User: A tyrosine sits amid a helical patch, flanked by hydrophobic and charged side chains, on a carrier domain-containing protein from Actinomycetes. What suits an antibody Fv to this site?

Target: MSSTVTHLDRVMELLQQRDSVTVQVTPDARLDDLGVDSIDLVYLLTTFERTDDADFDDADFDLGQYETVRDLAATVRTRADG

Starting Fv: VH: EVQLVQSGAEVKKPGSSVKVSCKASGGTSRIYLLSWVRQAPGQGLEWMGAILPYFGTANYAQKFQGRVTITADESTSTAYMELSSLRSEDTAVYYCARFDLRRGLTSYWGQGTLVTVSS VL: NFMLTQPHSVSESPGKTVTISCTRSSGSIGNDPVQWYQQRPGSAPTTVIYEYDKRPSGVPDRFSGSIDSSSNSASLTISGLKTEDEADYYCQSEDHSTFLLVFGGGTKLTVL

Backbone model:
């Protein structure tokens, strides 16, 4: 069995660990319903830069472009696979 | 490379305020933390607070809450630290330090600004 | 929030090796990258190690960094000590939830 964890799984795990997030994280959960803020986004994206060499643009740090966890994870996948 | 140049030394009376500037040149990312760190004579580094200029968000050490204000003007690449209600124990060298939050948490330090608080 | 604890001072002879520790009080040392700064008298701090074990350009390879999860600490190791290495050394990390910077108390290195 592969030990590979998807970017979506890792995004959900990181979000679940944030103090601001008190409900179960799902792929279709809205980031604003989860209470995700810009500080959480900076932490999450810079973690992927360090661990996966993801190549984010400054614009990727604008929280308002993401509606759901799945939307955020799609950007993470794109920048990490780039 | 990022270079940080701070405003010159100041002598202040107790009860007054000081505003120190820190102008950056260089750097390509707007995702950075700009911190203010002071060092009293013979003492270690003491973090005062920081700003994330892209988000306009500033956080302060509890010790300085209510006395320090940190701001940034992206158009001039300049950050400011204002410390009010000065006391003699505020005599210190005040440093700005820029931390790229993107890969390579590399920091760049200004030359320091001596603020002397005396009667 | 957490604290970083360093020894107040260390000393060693030229040519020898010294290690300066930086112990994190809560949460894993691996959660938040550790930087090391050298500060010579009258000068601003300069980075000698970032992200636990990386050297900026111009820093000699006799400076190295490491972490130890069992002691929850980071270490700065300086081999082949030179008299010019005599300085104060600070570790620094960041509380990732608030971006509050945390500095160790500093270690005075004496080269005798």
């Amino acid at each position: 069995m592969s030990s590979t964890v998807t970017h979506l799984d890792r995004v959900m795990e990181l979000l679940q660990q944030r103090d601001s997030v008190t409900v179960q994280v799902t792929p279709d959960a809205r980031l604003d319903d989860l209470g995700v803020d810009s500080i959480d986004l900076v932490y999450l994206l810079t973690t992927f830069e360090r661990t996966d060499d993801a190549d984010f643009d400054d614009a990727d740090f604008d929280l308002g472009q993401y509606e759901t966890v799945r939307d955020l994870a799609a950007t993470v996948r794109t920048r990490a696979d780039g | 490379e990022v270079q940080l140049v701070q405003s010159g030394a100041e002598v202040k009376k107790p009860g007054s305020s000081v505003k120190v500037s820190c102008k950056a040149s260089g750097g390509t990312s707007r995702i950075y933390l700009l911190s203010w760190v002071r060092q009293a004579p013979g003492q270690g580094l003491e973090w005062m607070g920081a700003i994330l200029p892209y988000f306009g968000t500033a956080n302060y050490a509890q010790k300085f809450q209510g006395r320090v204000t940190i701001t940034a003007d992206e158009s001039t690449s300049t950050a400011y630290m204002e410390l009010s209600s000065l006391r003699s124990e505020d005599t210190a060298v005040y440093y700005c330090a820029r931390f790229d939050l993107r890969r390579g948490l590399t920091s760049y330090w200004g030359q320091g600004t001596l603020v002397t608080v005396s009667s | 929030n957490f604290m970083l604890t360093q020894p107040h001072s260390v000393s060693e002879s030229p040519g020898k090796t010294v290690t300066i520790s930086c112990t994190r009080s809560s949460g894993s040392i691996g959660n938040d990258p550790v930087q090391w700064y050298q500060q010579r008298p009258g000068s601003a701090p300069t980075t000698v190690i970032y992200e636990y074990d990386k050297r900026p350009s111009g820093v000699p390879d006799r400076f190295s960094g490491s972490i130890d999860s069992s002691s929850n600490s980071a270490s700065l190791t300086i081999s082949g000590l030179k008299t010019e290495d005599e300085a104060d050394y600070y570790c620094q990390s960041e509380d990732h939830s608030t971006f509050l910077l945390v500095f160790g108390g500093g270690t005075k290195l004496t080269v005798l």

Model: The structures and outcomes here are computed, so treat them as plausible estimates, not measurements. HC and LC mark the antibody's heavy and light chains, each numbered sequentially; residues without a chain label are the target's.

User: What does LC P33E+F99W do?

Model: It ranks about the same, so the starting design remains the current lead. LC Glu33 adds a salt bridge to Arg50, while LC Trp99 keeps Ile39 but loses Val42. The gain and loss may cancel.

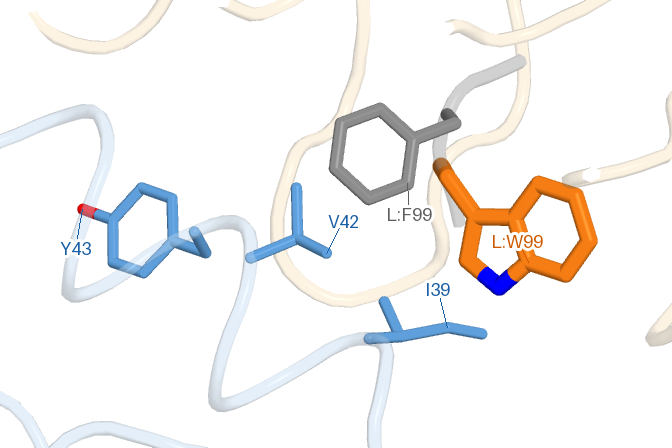
LC F99W near Ile39, Val42 and Tyr43, with the old side chain gray, the new one orange and target residues blue. Dashes in these pictures mark polar contacts in a single prediction; the discussion ignores those that don't recur across predictions.

User: And HC R30K+N59W?

Model: Predicted affinity is far higher, and this becomes the current lead. HC Asn59 has no steady contact, whereas the tryptophan lies against Ile39 and Tyr43. HC Lys30 gives up the arginine's bonds to Asp58, and the pose shifts, bringing HC Leu52 onto Ile39 and Val42. Burying that hydrophobic surface probably helps, though neither mutation is tested alone.

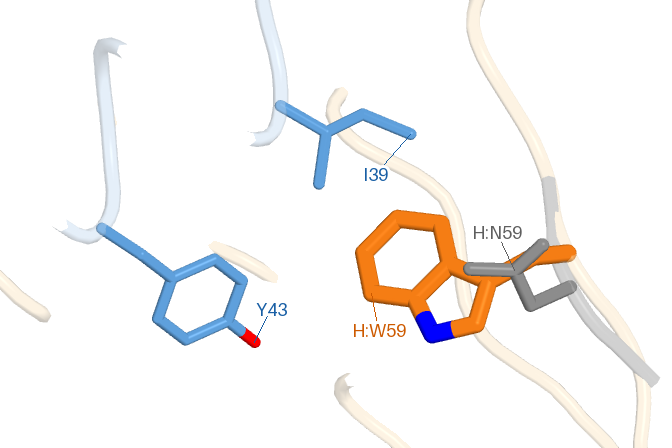
HC N59W beside Ile39 and Tyr43, with the old binder overlaid on the new pose.

User: What about HC I31V with LC H96Y?

Model: The ranking hardly moves, and neither is kept. HC Val31 touches Val42 and Phe61 just as isoleucine does. LC Tyr96 trades histidine's hydrogen bond to Gln17 for contact with Leu14, Arg18 and Tyr43.

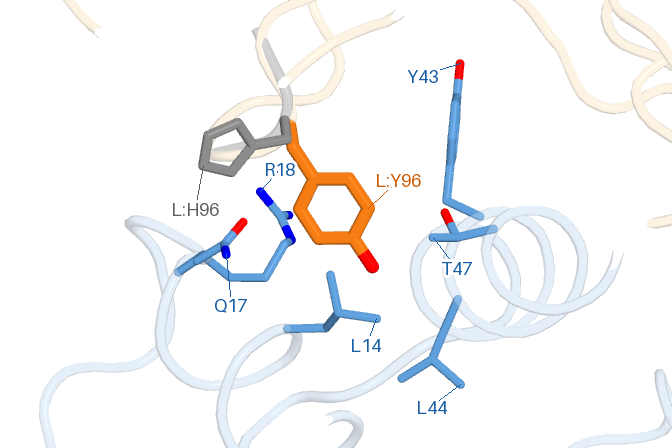
LC H96Y among Leu14, Gln17, Arg18 and Tyr43.

User: How does HC L33D+R102Y fare?

Model: It ranks far lower. HC Arg102 forms salt bridges with Glu49 and Asp58 and a hydrogen bond to the Phe56 backbone; tyrosine abandons these for Tyr43. HC Asp33 pairs with Arg10 in a shifted pose, which apparently cannot replace that network.

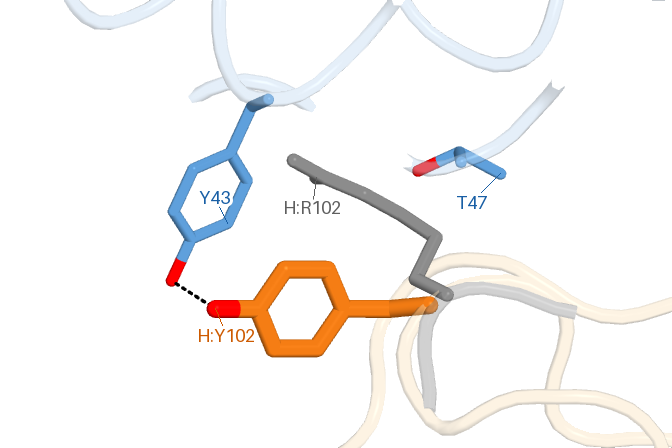
HC R102Y with Tyr43 and Thr47, the old binder overlaid on the new pose.

User: HC I31L+L101M?

Model: This pair is predicted to destabilize the complex. HC Leu31 retains Phe61 but loses Val42, and HC residue 101 moves from Thr46 to Val42 and Tyr43. Both stay hydrophobic, so shape may be the issue.

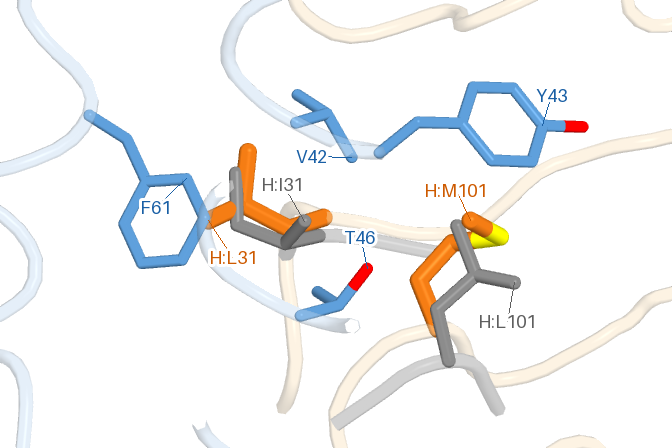
HC I31L+L101M around Val42, Tyr43, Thr46 and Phe61.

User: What happens with HC L33P+L52Y?

Model: Predicted affinity is lower. HC Pro33 loses leucine's faint contact with Tyr43, while HC Tyr52 still meets Ile39 and Val42. The pose shifts and HC Trp59 leaves Ile39 and Tyr43, perhaps because of the larger ring or the constrained backbone.

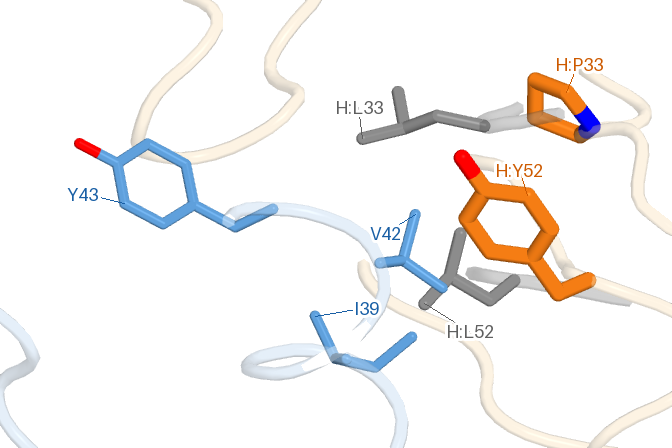
HC L33P+L52Y near Ile39, Val42 and Tyr43.

User: And HC I31D+Y54K?

Model: It ranks much lower. HC Asp31 replaces hydrophobic contact with Val42 and Phe61 by a negative charge near Glu49, which likely repels it. HC Lys54 gains a salt bridge to Asp58, but HC Arg102 loses its own.

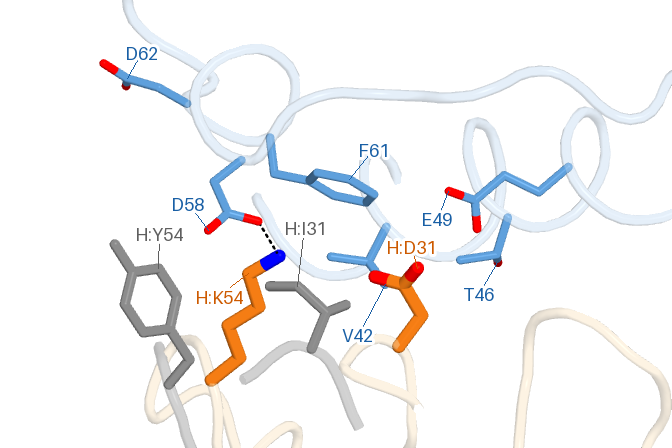
HC I31D+Y54K with Val42, Glu49, Asp58 and Phe61.

User: What comes of HC T57F+L101N?

Model: Predicted affinity is far lower. HC Phe57 reaches only Ile39, as threonine does, and polar HC Asn101 merely grazes Thr46, where leucine rests. HC Trp59 and LC Glu94 also lose interactions with Tyr43, suggesting that the cost spreads beyond the mutated positions.

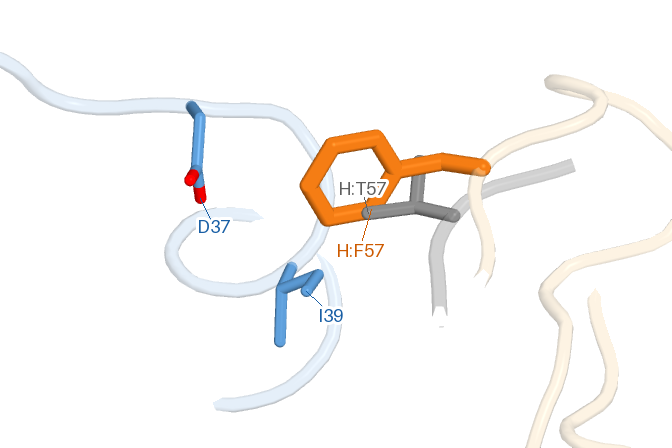
HC T57F beside Asp37 and Ile39.

User: How about LC E94R+F99K?

Model: These are predicted to destabilize the complex greatly. LC Arg94 loses glutamate's hydrogen bond to Tyr43. LC Lys99 forms salt bridges with Asp37 and Asp40 but puts a positive charge beside Arg18, which phenylalanine contacts without one. Repulsion and lost packing nearby may outweigh the new pairs.

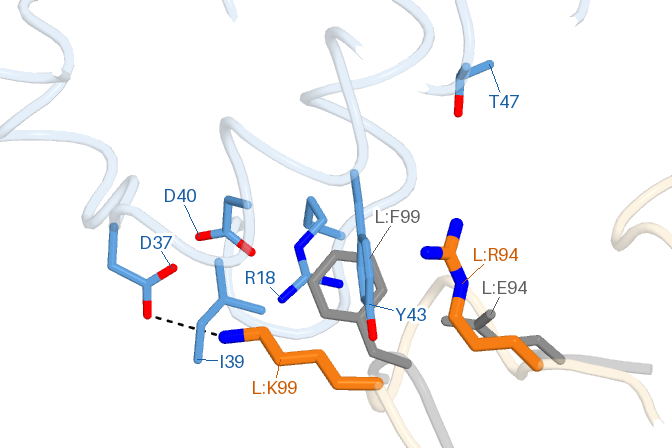
LC E94R+F99K among Arg18, Asp37, Asp40 and Tyr43.

User: HC L105Y with LC S97D?

Model: That ranks lower. HC Tyr105 leaves leucine's partner, Arg50, and only brushes Tyr43. LC Asp97 loses serine's backbone hydrogen bonds with Arg18 and Asp19, and sets one carboxylate beside another, probably unfavorably.

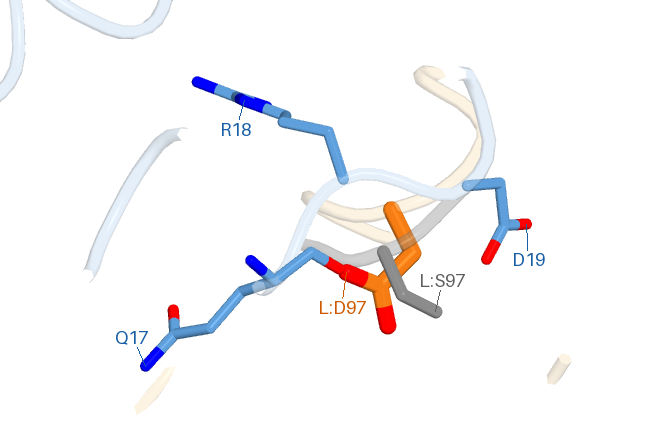
LC S97D next to Gln17, Arg18 and Asp19.

User: What does a round with LC S97Y+F99N give?

Model: Lower predicted affinity. LC Tyr97 lies along Gln17, Arg18 and Asp19, and LC Asn99 hydrogen bonds to Arg18. However, Tyr43 loses contact with LC residue 99, LC Glu94 and HC Trp59, and uncovering it may cost more than those gains repay.

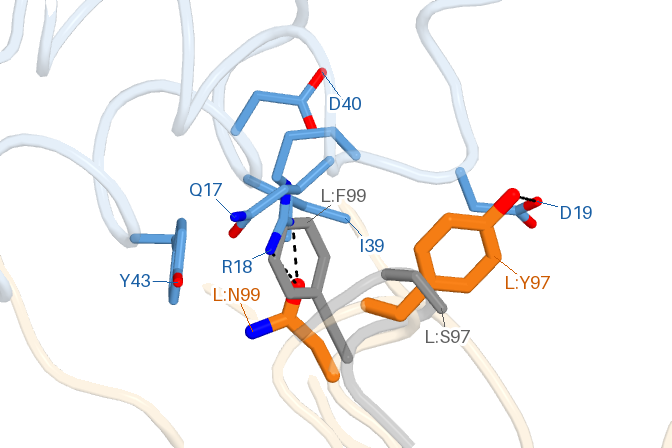
LC S97Y+F99N with Arg18, Asp19, Ile39 and Tyr43.

User: And HC I31F with LC E94L?

Model: Predicted affinity is essentially unchanged, so the current lead stands. HC Phe31 keeps Phe61 and swaps Val42 for Asp58. LC Leu94 touches Tyr43 without the hydrogen bond, and HC Trp59 slips off that ring, so neither interaction seems indispensable.

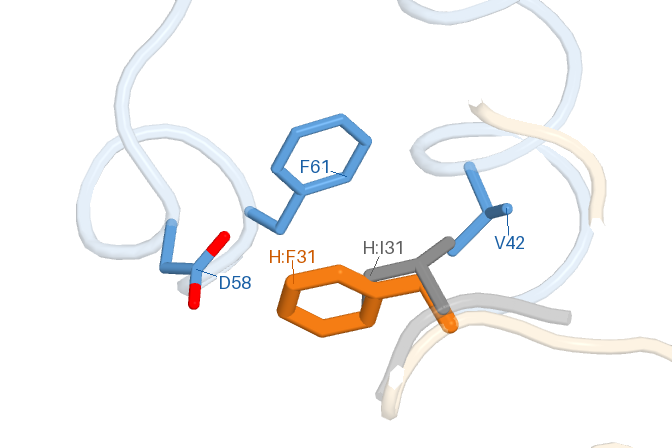
HC I31F near Val42, Asp58 and Phe61.

User: What about HC R102A with LC S97D?

Model: It ranks far lower. No reliable pose emerges, so there are no new contacts to interpret. Alanine cannot make arginine's salt bridges to Glu49 and Asp58, but LC S97D, also present in an earlier losing round, may share the blame.

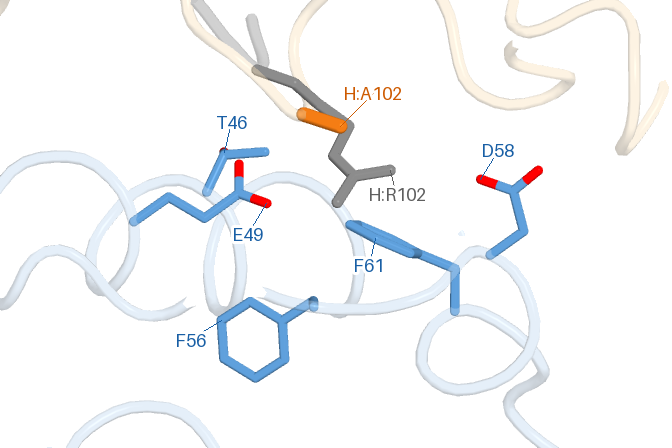
HC R102A with Glu49, Phe56, Asp58 and Phe61.

User: How does LC H96F+F99S fare?

Model: It is predicted to stabilize the complex and becomes the current lead. Where histidine meets only Gln17, LC Phe96 nestles against Leu14, Gln17, Arg18 and Tyr43, its backbone hydrogen bonding to Arg18. LC Ser99 gives up Ile39 and Asp40 but hydrogen bonds to Arg18 and stays on Tyr43. HC Ser29, HC Lys30 and HC Ile31 also engage Asp58. Since tyrosine at LC 96 brings no gain in its round, the combination may matter.

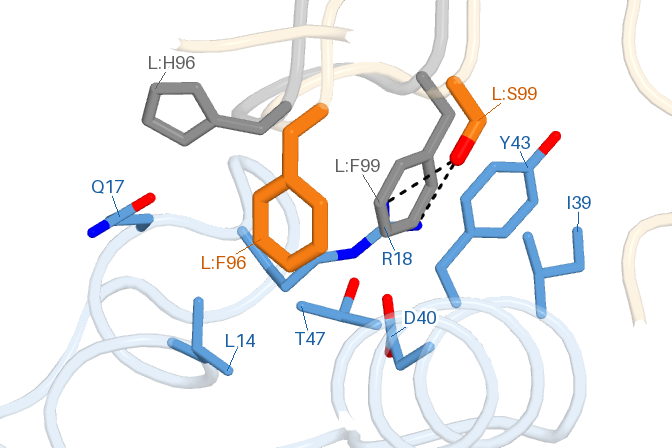
LC H96F+F99S among Leu14, Gln17, Arg18 and Tyr43.

User: HC L52Y with LC S97Y?

Model: This ranks far below the new lead. HC Tyr52 adds Tyr43 to leucine's contacts, and LC Tyr97 keeps the backbone bond to Asp19 while spreading over Gln17 and Arg18. The contacts do not explain the drop.

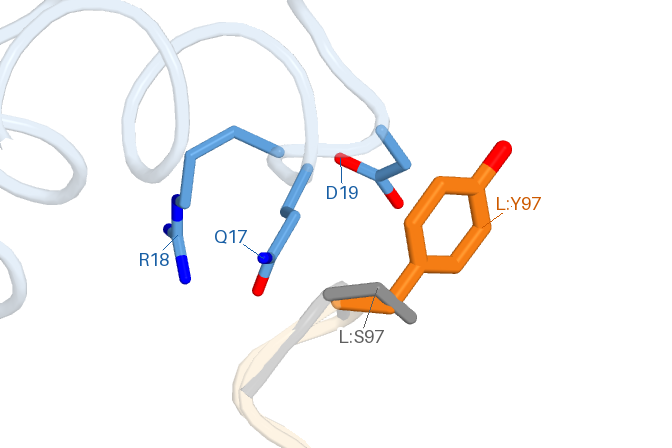
LC S97Y alongside Gln17, Arg18 and Asp19.

User: And HC R102V with LC T98N?

Model: Predicted affinity is lower. HC Val102 scarcely reaches Glu49, losing arginine's salt bridges and backbone partner, and HC Ser29 and HC Lys30 lose their hydrogen bonds to Asp58. LC Asn98 loosens threonine's contact with Asp19. Lost charge pairing is again a likely contributor.

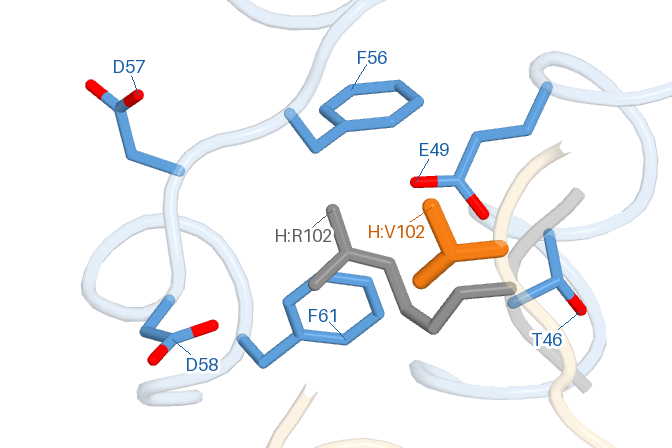
HC R102V near Glu49, Phe56, Asp58 and Phe61.

User: Which design is best overall?

Model: The one carrying HC R30K+N59W and LC H96F+F99S, which ranks far above the start and has a confidently predicted interface.

Its sequence: VH: EVQLVQSGAEVKKPGSSVKVSCKASGGTSKIYLLSWVRQAPGQGLEWMGAILPYFGTAWYAQKFQGRVTITADESTSTAYMELSSLRSEDTAVYYCARFDLRRGLTSYWGQGTLVTVSS VL: NFMLTQPHSVSESPGKTVTISCTRSSGSIGNDPVQWYQQRPGSAPTTVIYEYDKRPSGVPDRFSGSIDSSSNSASLTISGLKTEDEADYYCQSEDFSTSLLVFGGGTKLTVL

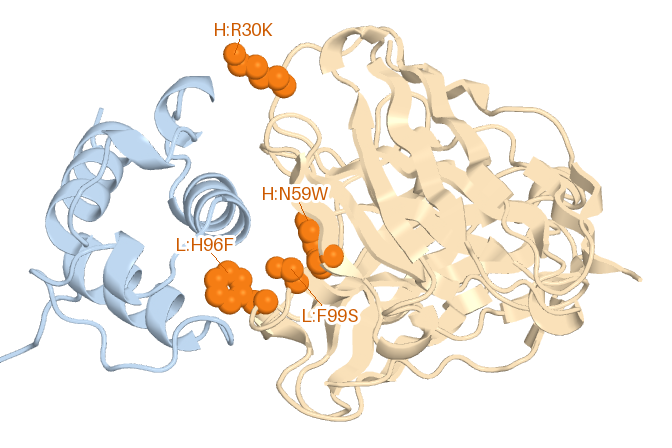
The final complex, with the target pale blue, the binder pale orange and side chains that differ from the start as orange spheres.

User: So what does this target want?

Model: The predictions favor arginine at HC 102, joining Glu49, Asp58 and the Phe56 backbone. They favor hydrophobic cover for Ile39, Val42, Tyr43, Thr46 and Phe61, supplied by HC Ile31, HC Leu52, HC Phe55, HC Trp59 and HC Leu101. Around Arg18 and Asp19, they prefer phenylalanine at LC 96 with small, neutral serines at LC 97 and 99.

Because the mutations come in pairs, individual preferences remain inferences. Still, the predictions argue against replacing HC Arg102, placing acids at HC 31 or LC 97, putting lysine at LC 99, or enlarging HC 52 or LC 97 to tyrosine.